A nanobody against a bacterial UPF0033 domain-containing protein

The target is a UPF0033 domain-containing protein from bacteria, and the chain studied here may be just one domain of it. The binder is a nanobody, a single antibody domain with three binding loops, CDR1 to CDR3.

Target sequence: MPDTNTQTLDVRGEICPYPMLRTNRELDDSDPKPESLEVITDHPPALSTIPPEAMKRGYGCEIEEIKPGEWKIKLFK

Starting nanobody: QLQLVESGGGLVQAGGSMRLSCAASRNVAYMLMGWHRQAPGKQRELVAKIILRYPYYADSVKGRFTISRDNTKNTVYLQMNSLKVEDTAVYYCAAIDFRHRAEYWGQGTQVTVSS

Predicted starting complex, target first:
């Protein structure tokens, strides 16, 4: 089965705890579980809250700064 | 393998200042670096963490403690000001490597604040 289940979750404009909670819900509630998920945030605390929770769920993480004040948190298996 | 070595702890009077250092054995620039502490009879708690240039602080230390990093030295610092007796604890440096899903801890350094 092709592993093309990449989704983008845009949580710009949201502040703690919502970027982390929405990310967790996406990882927990999807069927099948995503092989990758890209989360777009403009809230710097999300950079330290989303990755640890994703790691508990078996995802690796990389953070890309798209532009000053905006980041893509790339989650992958 | 990543080794973390804390230094800078010791005895200080309340109201005083102290700076902790955490030296890493290799590049940690992309990792979540943090300081945790454990007081006698209590659970280990987060004090401060930093990812890239963005710090976060527990409410109990906000405004008194500053976390910083020097990626050229693979070192993370915790500047502790206006120390209180309740800050007495063993302080641990931690690194979380999200790319490789690995977590590393130092052995800790004692901070004792006397009244």
């Amino acid at each position: 089965m092709p592993d093309t289940n990449t989704q983008t979750l845009d949580v710009r404009g949201e502040i703690c705890p919502y970027p982390m909670l929405r990310t967790n819900r996406e990882l927990d509630d999807s069927d099948p579980k995503p092989e990758s998920l890209e989360v777009i945030t403009d809230h710097p605390p999300a950079l330290s809250t989303i990755p640890p929770e994703a790691m508990k769920r078996g995802y690796g993480c990389e953070i890309e700064e798209i532009k000053p004040g905006e980041w893509k948190i790339k989650l992958f298996k | 393998q990543l080794q973390l070595v804390e230094s800078g702890g010791g005895l200080v009077q309340a109201g005083g200042s102290m700076r902790l250092s955490c030296a890493a054995s290799r590049n940690v620039a992309y990792m979540l670096m943090g300081w945790h502490r454990q007081a006698p009879g209590k659970q280990r708690e987060l004090v401060a963490k930093i990812i890239l240039r963005y710090p976060y602080y527990a409410d109990s230390v906000k405004g008194r403690f500053t976390i910083s990093r020097d990626n050229t030295k693979n070192t993370v610092y915790l500047q502790m000001n206006s120390l209180k007796v309740e800050d007495t604890a063993v302080y641990y440096c931690a690194a979380i490597d999200f790319r490789h899903r690995a977590e590393y801890w130092g052995q800790g350094t004692q901070v004792t604040v006397s009244s």

The site on the target has a helical part, which presents Pro44, Pro45, Leu47, Ser48, Thr49, Pro51, Pro52 and Met55. A loop bearing Gly58 and Tyr59 leads to strands that contribute Gly60, Cys61, Glu62, Ile63, Glu65, Trp71 and Phe76. Residues are numbered sequentially along each chain, without an antibody numbering scheme.

All structures and binding outcomes described here are computed, not measured. Each round compares a variant with the baseline, the best design up to that point.

Round 1 tries L32Y in CDR1, which according to the structural model decreases binding to the target. The binder's Leu32 grazes the target's Ser48 and Pro52, whereas tyrosine holds no consistent contact. The larger, flatter side chain appears to find no useful place against the helix, and leucine stays.

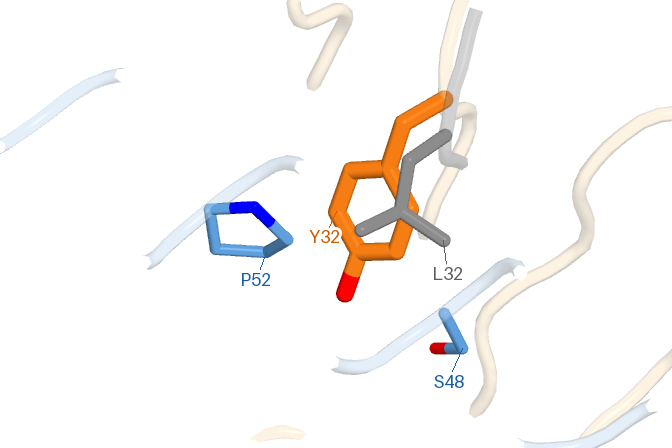
L32Y beside the target's Ser48 and Pro52, with the old side chain in gray, the new one in orange and target residues in blue. In every panel, a dashed line is a polar contact in that particular model; the text counts only contacts that most of the models share.

In round 2, the L52P edit in CDR2 severely compromises predicted affinity. The binder's Leu52 only brushes the target's Leu47 and Ile63, yet with proline the nanobody cannot be placed reliably. So little contact is at stake that the likelier cause is the loop's shape, since proline restricts the backbone and removes an amide hydrogen. The edit is dropped.

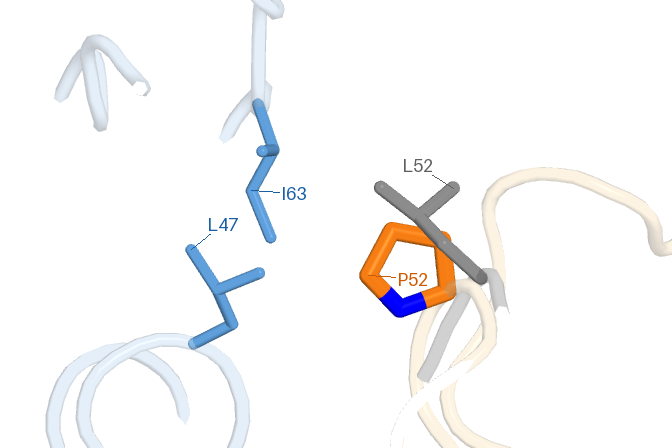
L52P with the target's Leu47 and Ile63.

Round 3 brings A102Y in CDR3, which is predicted to have essentially no effect on binding. Alanine and tyrosine both make only glancing contact with the target's Met55, so the added ring seems to contribute little. The baseline keeps alanine.

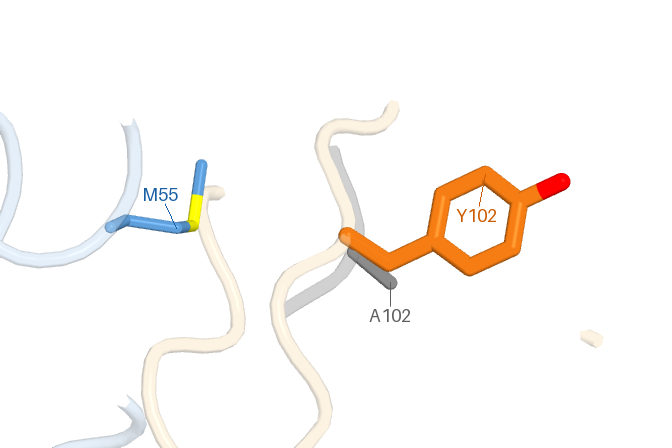
A102Y near the target's Met55.

If the binder acquires I51H/F98W, as in round 4, the complex is expected to be far less stable. In the baseline, Ile51 of CDR2 rests against the target's Leu47, Ser48 and Ile63. Phe98 of CDR3 covers the target's Pro51, Pro52, Met55 and Cys61, and forms a backbone-to-backbone hydrogen bond with that cysteine. The variant has no dependable binding geometry and is set aside. Polarity at the first position or bulk at the second could be responsible, but the pair does not separate them.

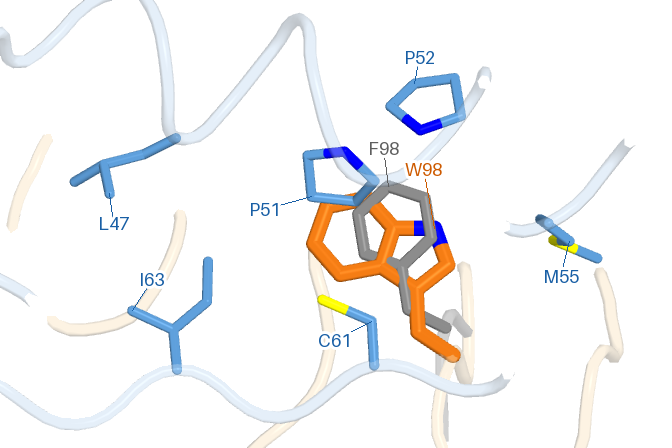
The F98W edit with the target's Leu47, Pro51, Pro52, Met55, Cys61 and Ile63.

The round 5 variant carries R101W in CDR3, and its computed affinity is lower than the baseline's. The binder's Arg101 lies along the target's Met55, Gly58, Tyr59 and Gly60 and donates a hydrogen bond to the backbone of Gly58. With tryptophan, the arrangement of the complex becomes uncertain. A rigid ring probably cannot follow this loop as a long, flexible side chain does, and arginine is retained.

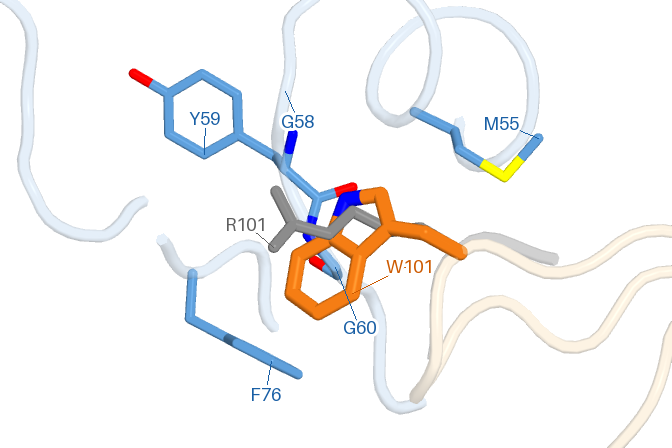
R101W with the target's Met55, Gly58, Tyr59, Gly60 and Phe76.

Given I51L in round 6, modelled binding drops. Isoleucine at this CDR2 position meets the target's Leu47, Ser48 and Ile63, while the leucine variant yields no trustworthy contacts to compare. The two residues share their size and nonpolar character but branch at different carbons, which suggests that shape matters here. Isoleucine stays.

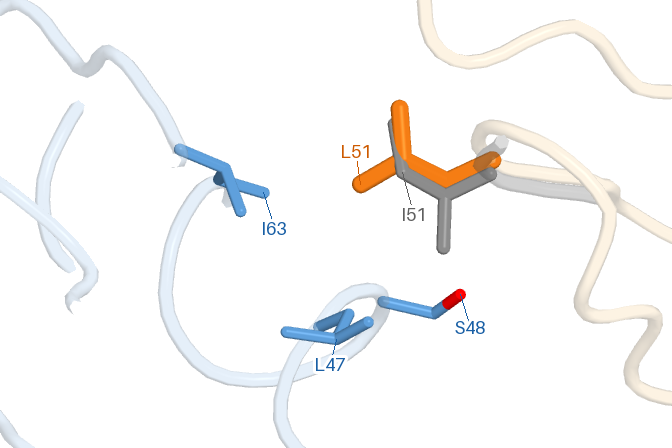
I51L with the target's Leu47, Ser48 and Ile63.

Round 7 tests Y54H in CDR2, which in the model leaves binding about the same. The binder's Tyr54 lies against the target's Pro44, Leu47 and Trp71. Histidine gives up Leu47 but keeps the other two, so a smaller ring appears sufficient beside proline and tryptophan. With no clear gain, tyrosine remains.

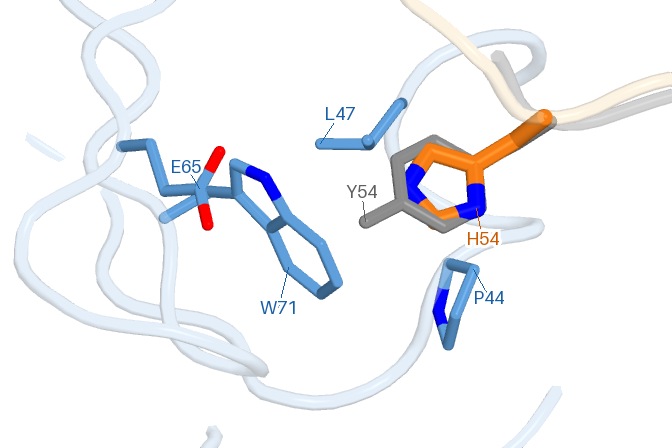
Y54H with the target's Pro44, Leu47, Glu65 and Trp71.

In round 8, the I51L/F98L pair sharply reduces predicted affinity and is not kept. The baseline's Ile51 and Phe98 each bridge the target's helix and strand, but the variant settles into no convincing position. The loss is greater than with I51L alone, suggesting that leucine at binder position 98 adds a penalty, at least in this combination.

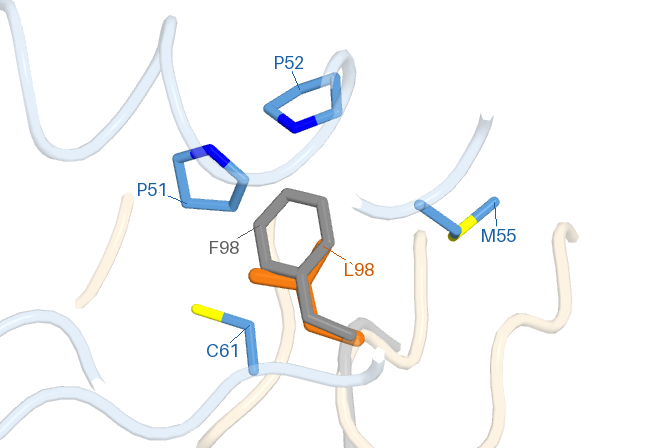
The F98L edit with the target's Pro51, Pro52, Met55 and Cys61.

Round 9 brings I96L in CDR3, which is predicted to improve binding. The binder's Ile96 leans on the target's Met55, whereas Leu96 meets the target's Pro52, about one helical turn away. Branching farther from the backbone may help leucine reach the nonpolar proline ring. This variant becomes the baseline.

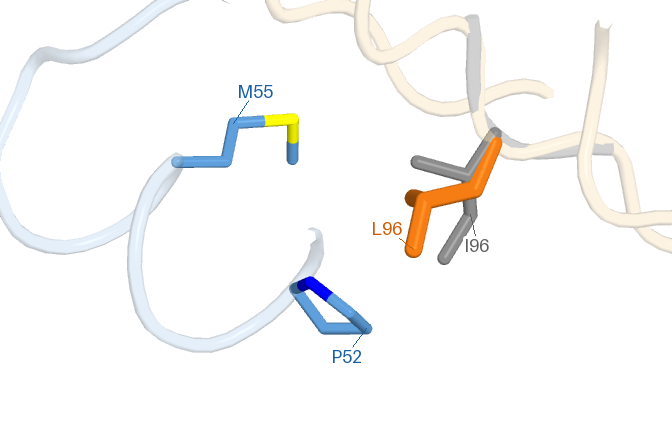
I96L with the target's Pro52 and Met55.

With F98I added in round 10, the complex is expected to be far more stable. In the current baseline, the binder's Phe98 contacts the target's Pro51, Pro52 and Cys61. Isoleucine keeps Pro51, Cys61 and the backbone hydrogen bond, leaves Pro52, and adds Met55 and Ile63. Elsewhere, the binder's Leu32 closes onto the target's Pro52, while its Arg101 loses a hydrogen bond to the backbone of the target's Phe76. A compact side chain branched near the backbone seems to fit between helix and strand better than a flat ring. The edit is carried forward.

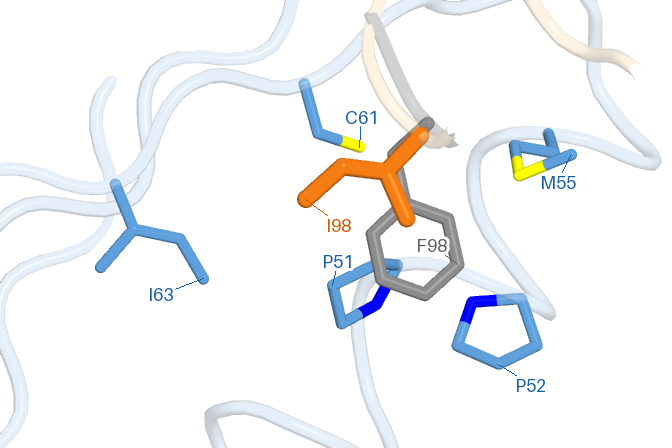
F98I with the target's Pro51, Pro52, Met55, Cys61 and Ile63.

The round 11 variant carries I51R, and its computed affinity falls far below the baseline's. The packing of the binder's Ile51 against the target's Leu47, Ser48 and Ile63 gives way to a poorly defined complex. Burying a long, charged side chain in this mostly nonpolar patch is probably costly, and the edit is discarded.

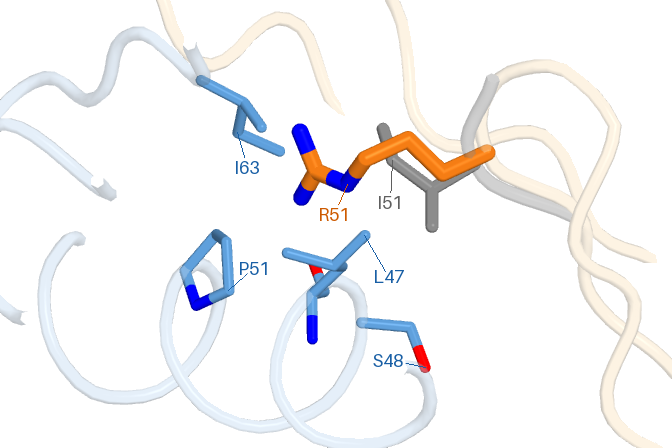
I51R, laid onto the earlier design's pose, with the target's Leu47, Ser48, Pro51 and Ile63.

Given L96S in round 12, modelled binding drops steeply. The baseline's Leu96 now touches both Pro52 and Met55 of the target, but serine scarcely reaches Met55. A new contact between the binder's Tyr56 and the target's Pro45 does not compensate. The small polar side chain likely leaves this face of the helix uncovered, and leucine stays.

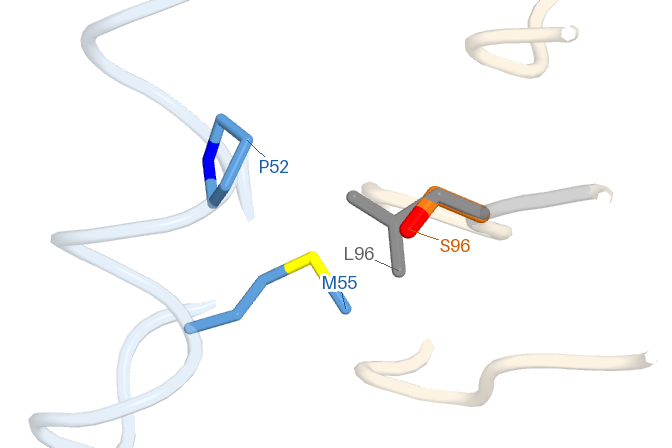
L96S with the target's Pro52 and Met55.

Round 13 tries H100T in CDR3, which according to the model decreases binding. Neither residue contacts the target consistently, so direct contacts do not explain the result. The neighboring Arg101 does lose its contact with the target's Gly60, hinting at an effect on the binder loop's shape. Histidine is retained.

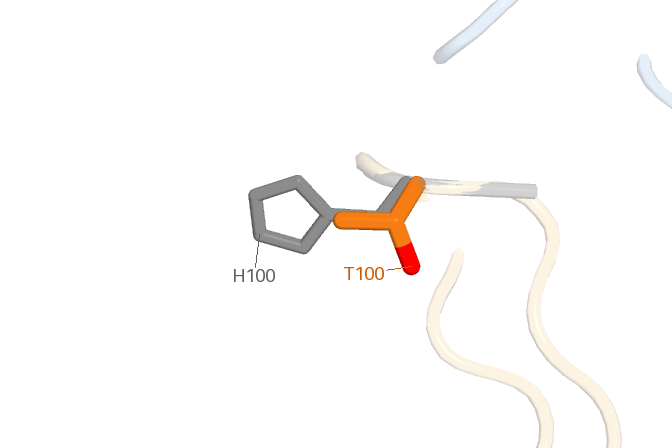
H100T, with no target residue close enough to be drawn.

In round 14, the L32V/R101Y pair severely compromises predicted affinity. The baseline's Leu32 sits against the target's Ser48 and Pro52, and its Arg101 runs along the target loop around Gly58. The variant cannot be positioned with any certainty and is dropped. Valine has less reach than leucine and tyrosine less flexibility than arginine, but neither edit can be blamed individually.

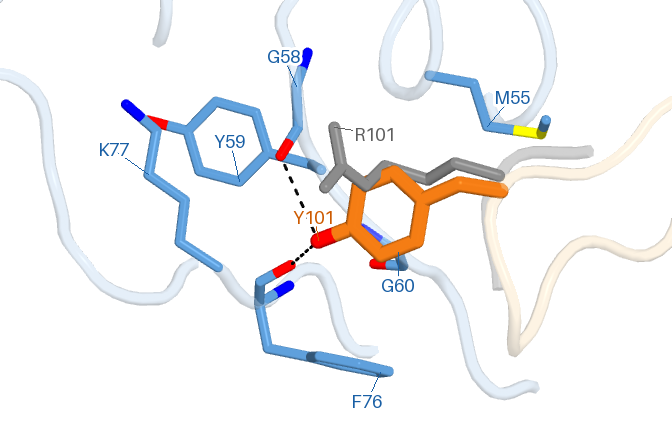
The R101Y edit with the target's Met55, Gly58, Tyr59, Gly60, Phe76 and Lys77.

Round 15 brings L32H, which is predicted to weaken binding greatly. Where leucine meets the target's Ser48 and Pro52, histidine meets Pro51 and Pro52 and hydrogen bonds to the backbone of Leu47. The binder's Lys49 and Tyr56 also gain hydrogen bonds, to the target's Ser48 and Pro44 backbone respectively. However, Lys49 loses its packing against Ser48, and the binder's Ile51 parts from the target's Ile63. The new polar contacts apparently do not repay the disturbed packing, and the baseline stands.

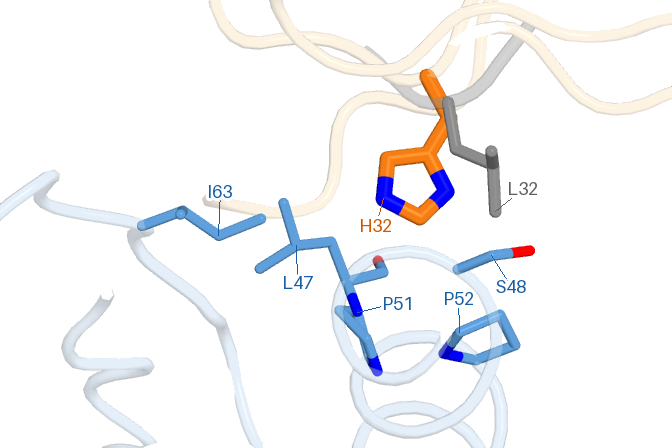
L32H with the target's Leu47, Ser48, Pro51, Pro52 and Ile63.

If the binder acquires Y56E/L96I, as in round 16, the complex is expected to be more stable. In CDR2, Tyr56 has no lasting contact, whereas Glu56 rests against the target's Pro45, presumably through its methylene groups. In CDR3, the return to isoleucine keeps the target's Met55 and gives up Pro52. The binder's Lys49 gains a hydrogen bond to the target's Ser48, while its Arg101 loses the one to Gly58. Since leucine was preferred in round 9, it is tempting to credit the glutamate, but that comparison preceded F98I and neither edit is tested alone here. Both enter the baseline.

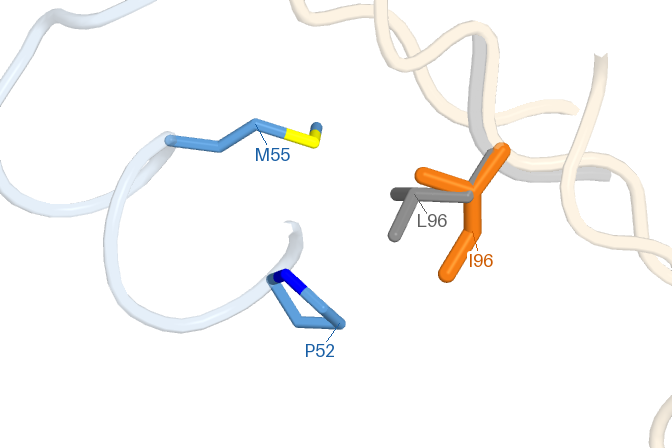
The L96I edit with the target's Pro52 and Met55.

The round 17 variant carries L32W, and its computed affinity is far lower than the baseline's. Tryptophan keeps leucine's contacts with the target's Ser48 and Pro52 and adds Pro51. The binder's Leu52 gains contact with the target's Ile63, and its Glu56 a hydrogen bond to Ser48. Yet the binder's Lys49 loses both its packing and its hydrogen bond with Ser48, and its Ile51 again leaves Ile63. As with histidine, the ring seems to make contacts at its neighbors' expense. Leucine stays.

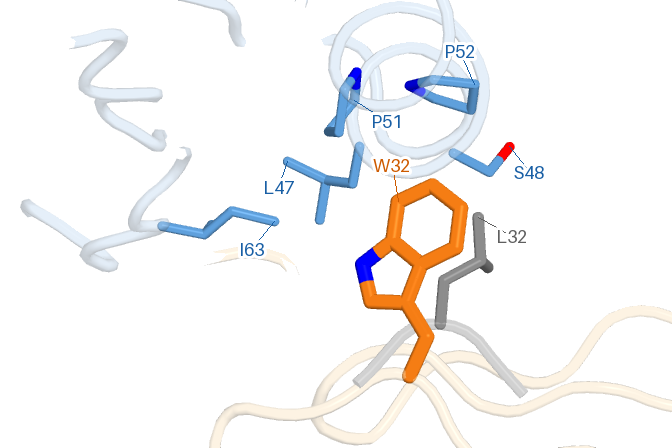
L32W with the target's Leu47, Ser48, Pro51, Pro52 and Ile63.

The best design overall is that of round 16. It differs from the start by Y56E/F98I, position 96 having returned to isoleucine. It is predicted to bind far better than the starting nanobody, and its interface is modelled with confidence.

Final nanobody: QLQLVESGGGLVQAGGSMRLSCAASRNVAYMLMGWHRQAPGKQRELVAKIILRYPEYADSVKGRFTISRDNTKNTVYLQMNSLKVEDTAVYYCAAIDIRHRAEYWGQGTQVTVSS

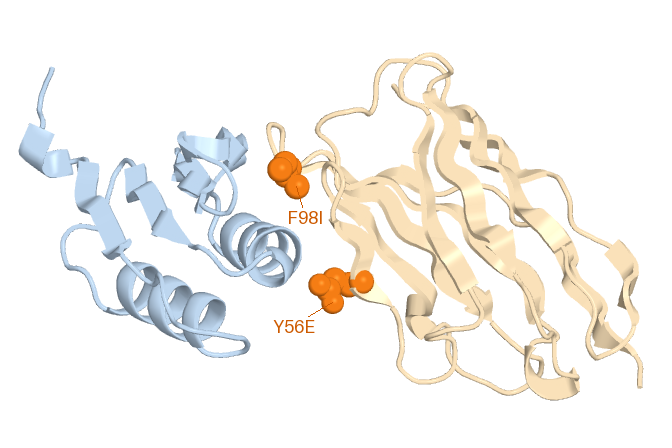
The whole final complex, with the target in pale blue, the binder in pale orange and the side chains that differ from the start as orange spheres.

The predictions favor a binder that covers the target's helix and adjoining strand with closely fitted aliphatic side chains. On the binder, that means Ile51 against the target's Leu47, Ser48 and Ile63, and Leu32 against the target's Ser48 and Pro52. It also means Ile98 against the target's Pro51, Met55, Cys61 and Ile63, with a backbone hydrogen bond to Cys61, and leucine or isoleucine at position 96 beside the target's Met55.

Around this center, the favored binder has Lys49 hydrogen bonded to the target's Ser48, Arg53 and Arg99 in salt bridges with the target's Glu65 and Glu62, and Glu56 beside the target's Pro45, although none of these is tested in isolation. The binder's Arg101 suits the target loop, position 54 accepts tyrosine or histidine, and position 102 alanine or tyrosine. The predictions disfavor rings at binder position 32, arginine or even leucine at 51, serine at 96 and tryptophan at 101. They also caution against proline at 52 and threonine at 100, where residues with little or no target contact may still hold the binding loops in shape.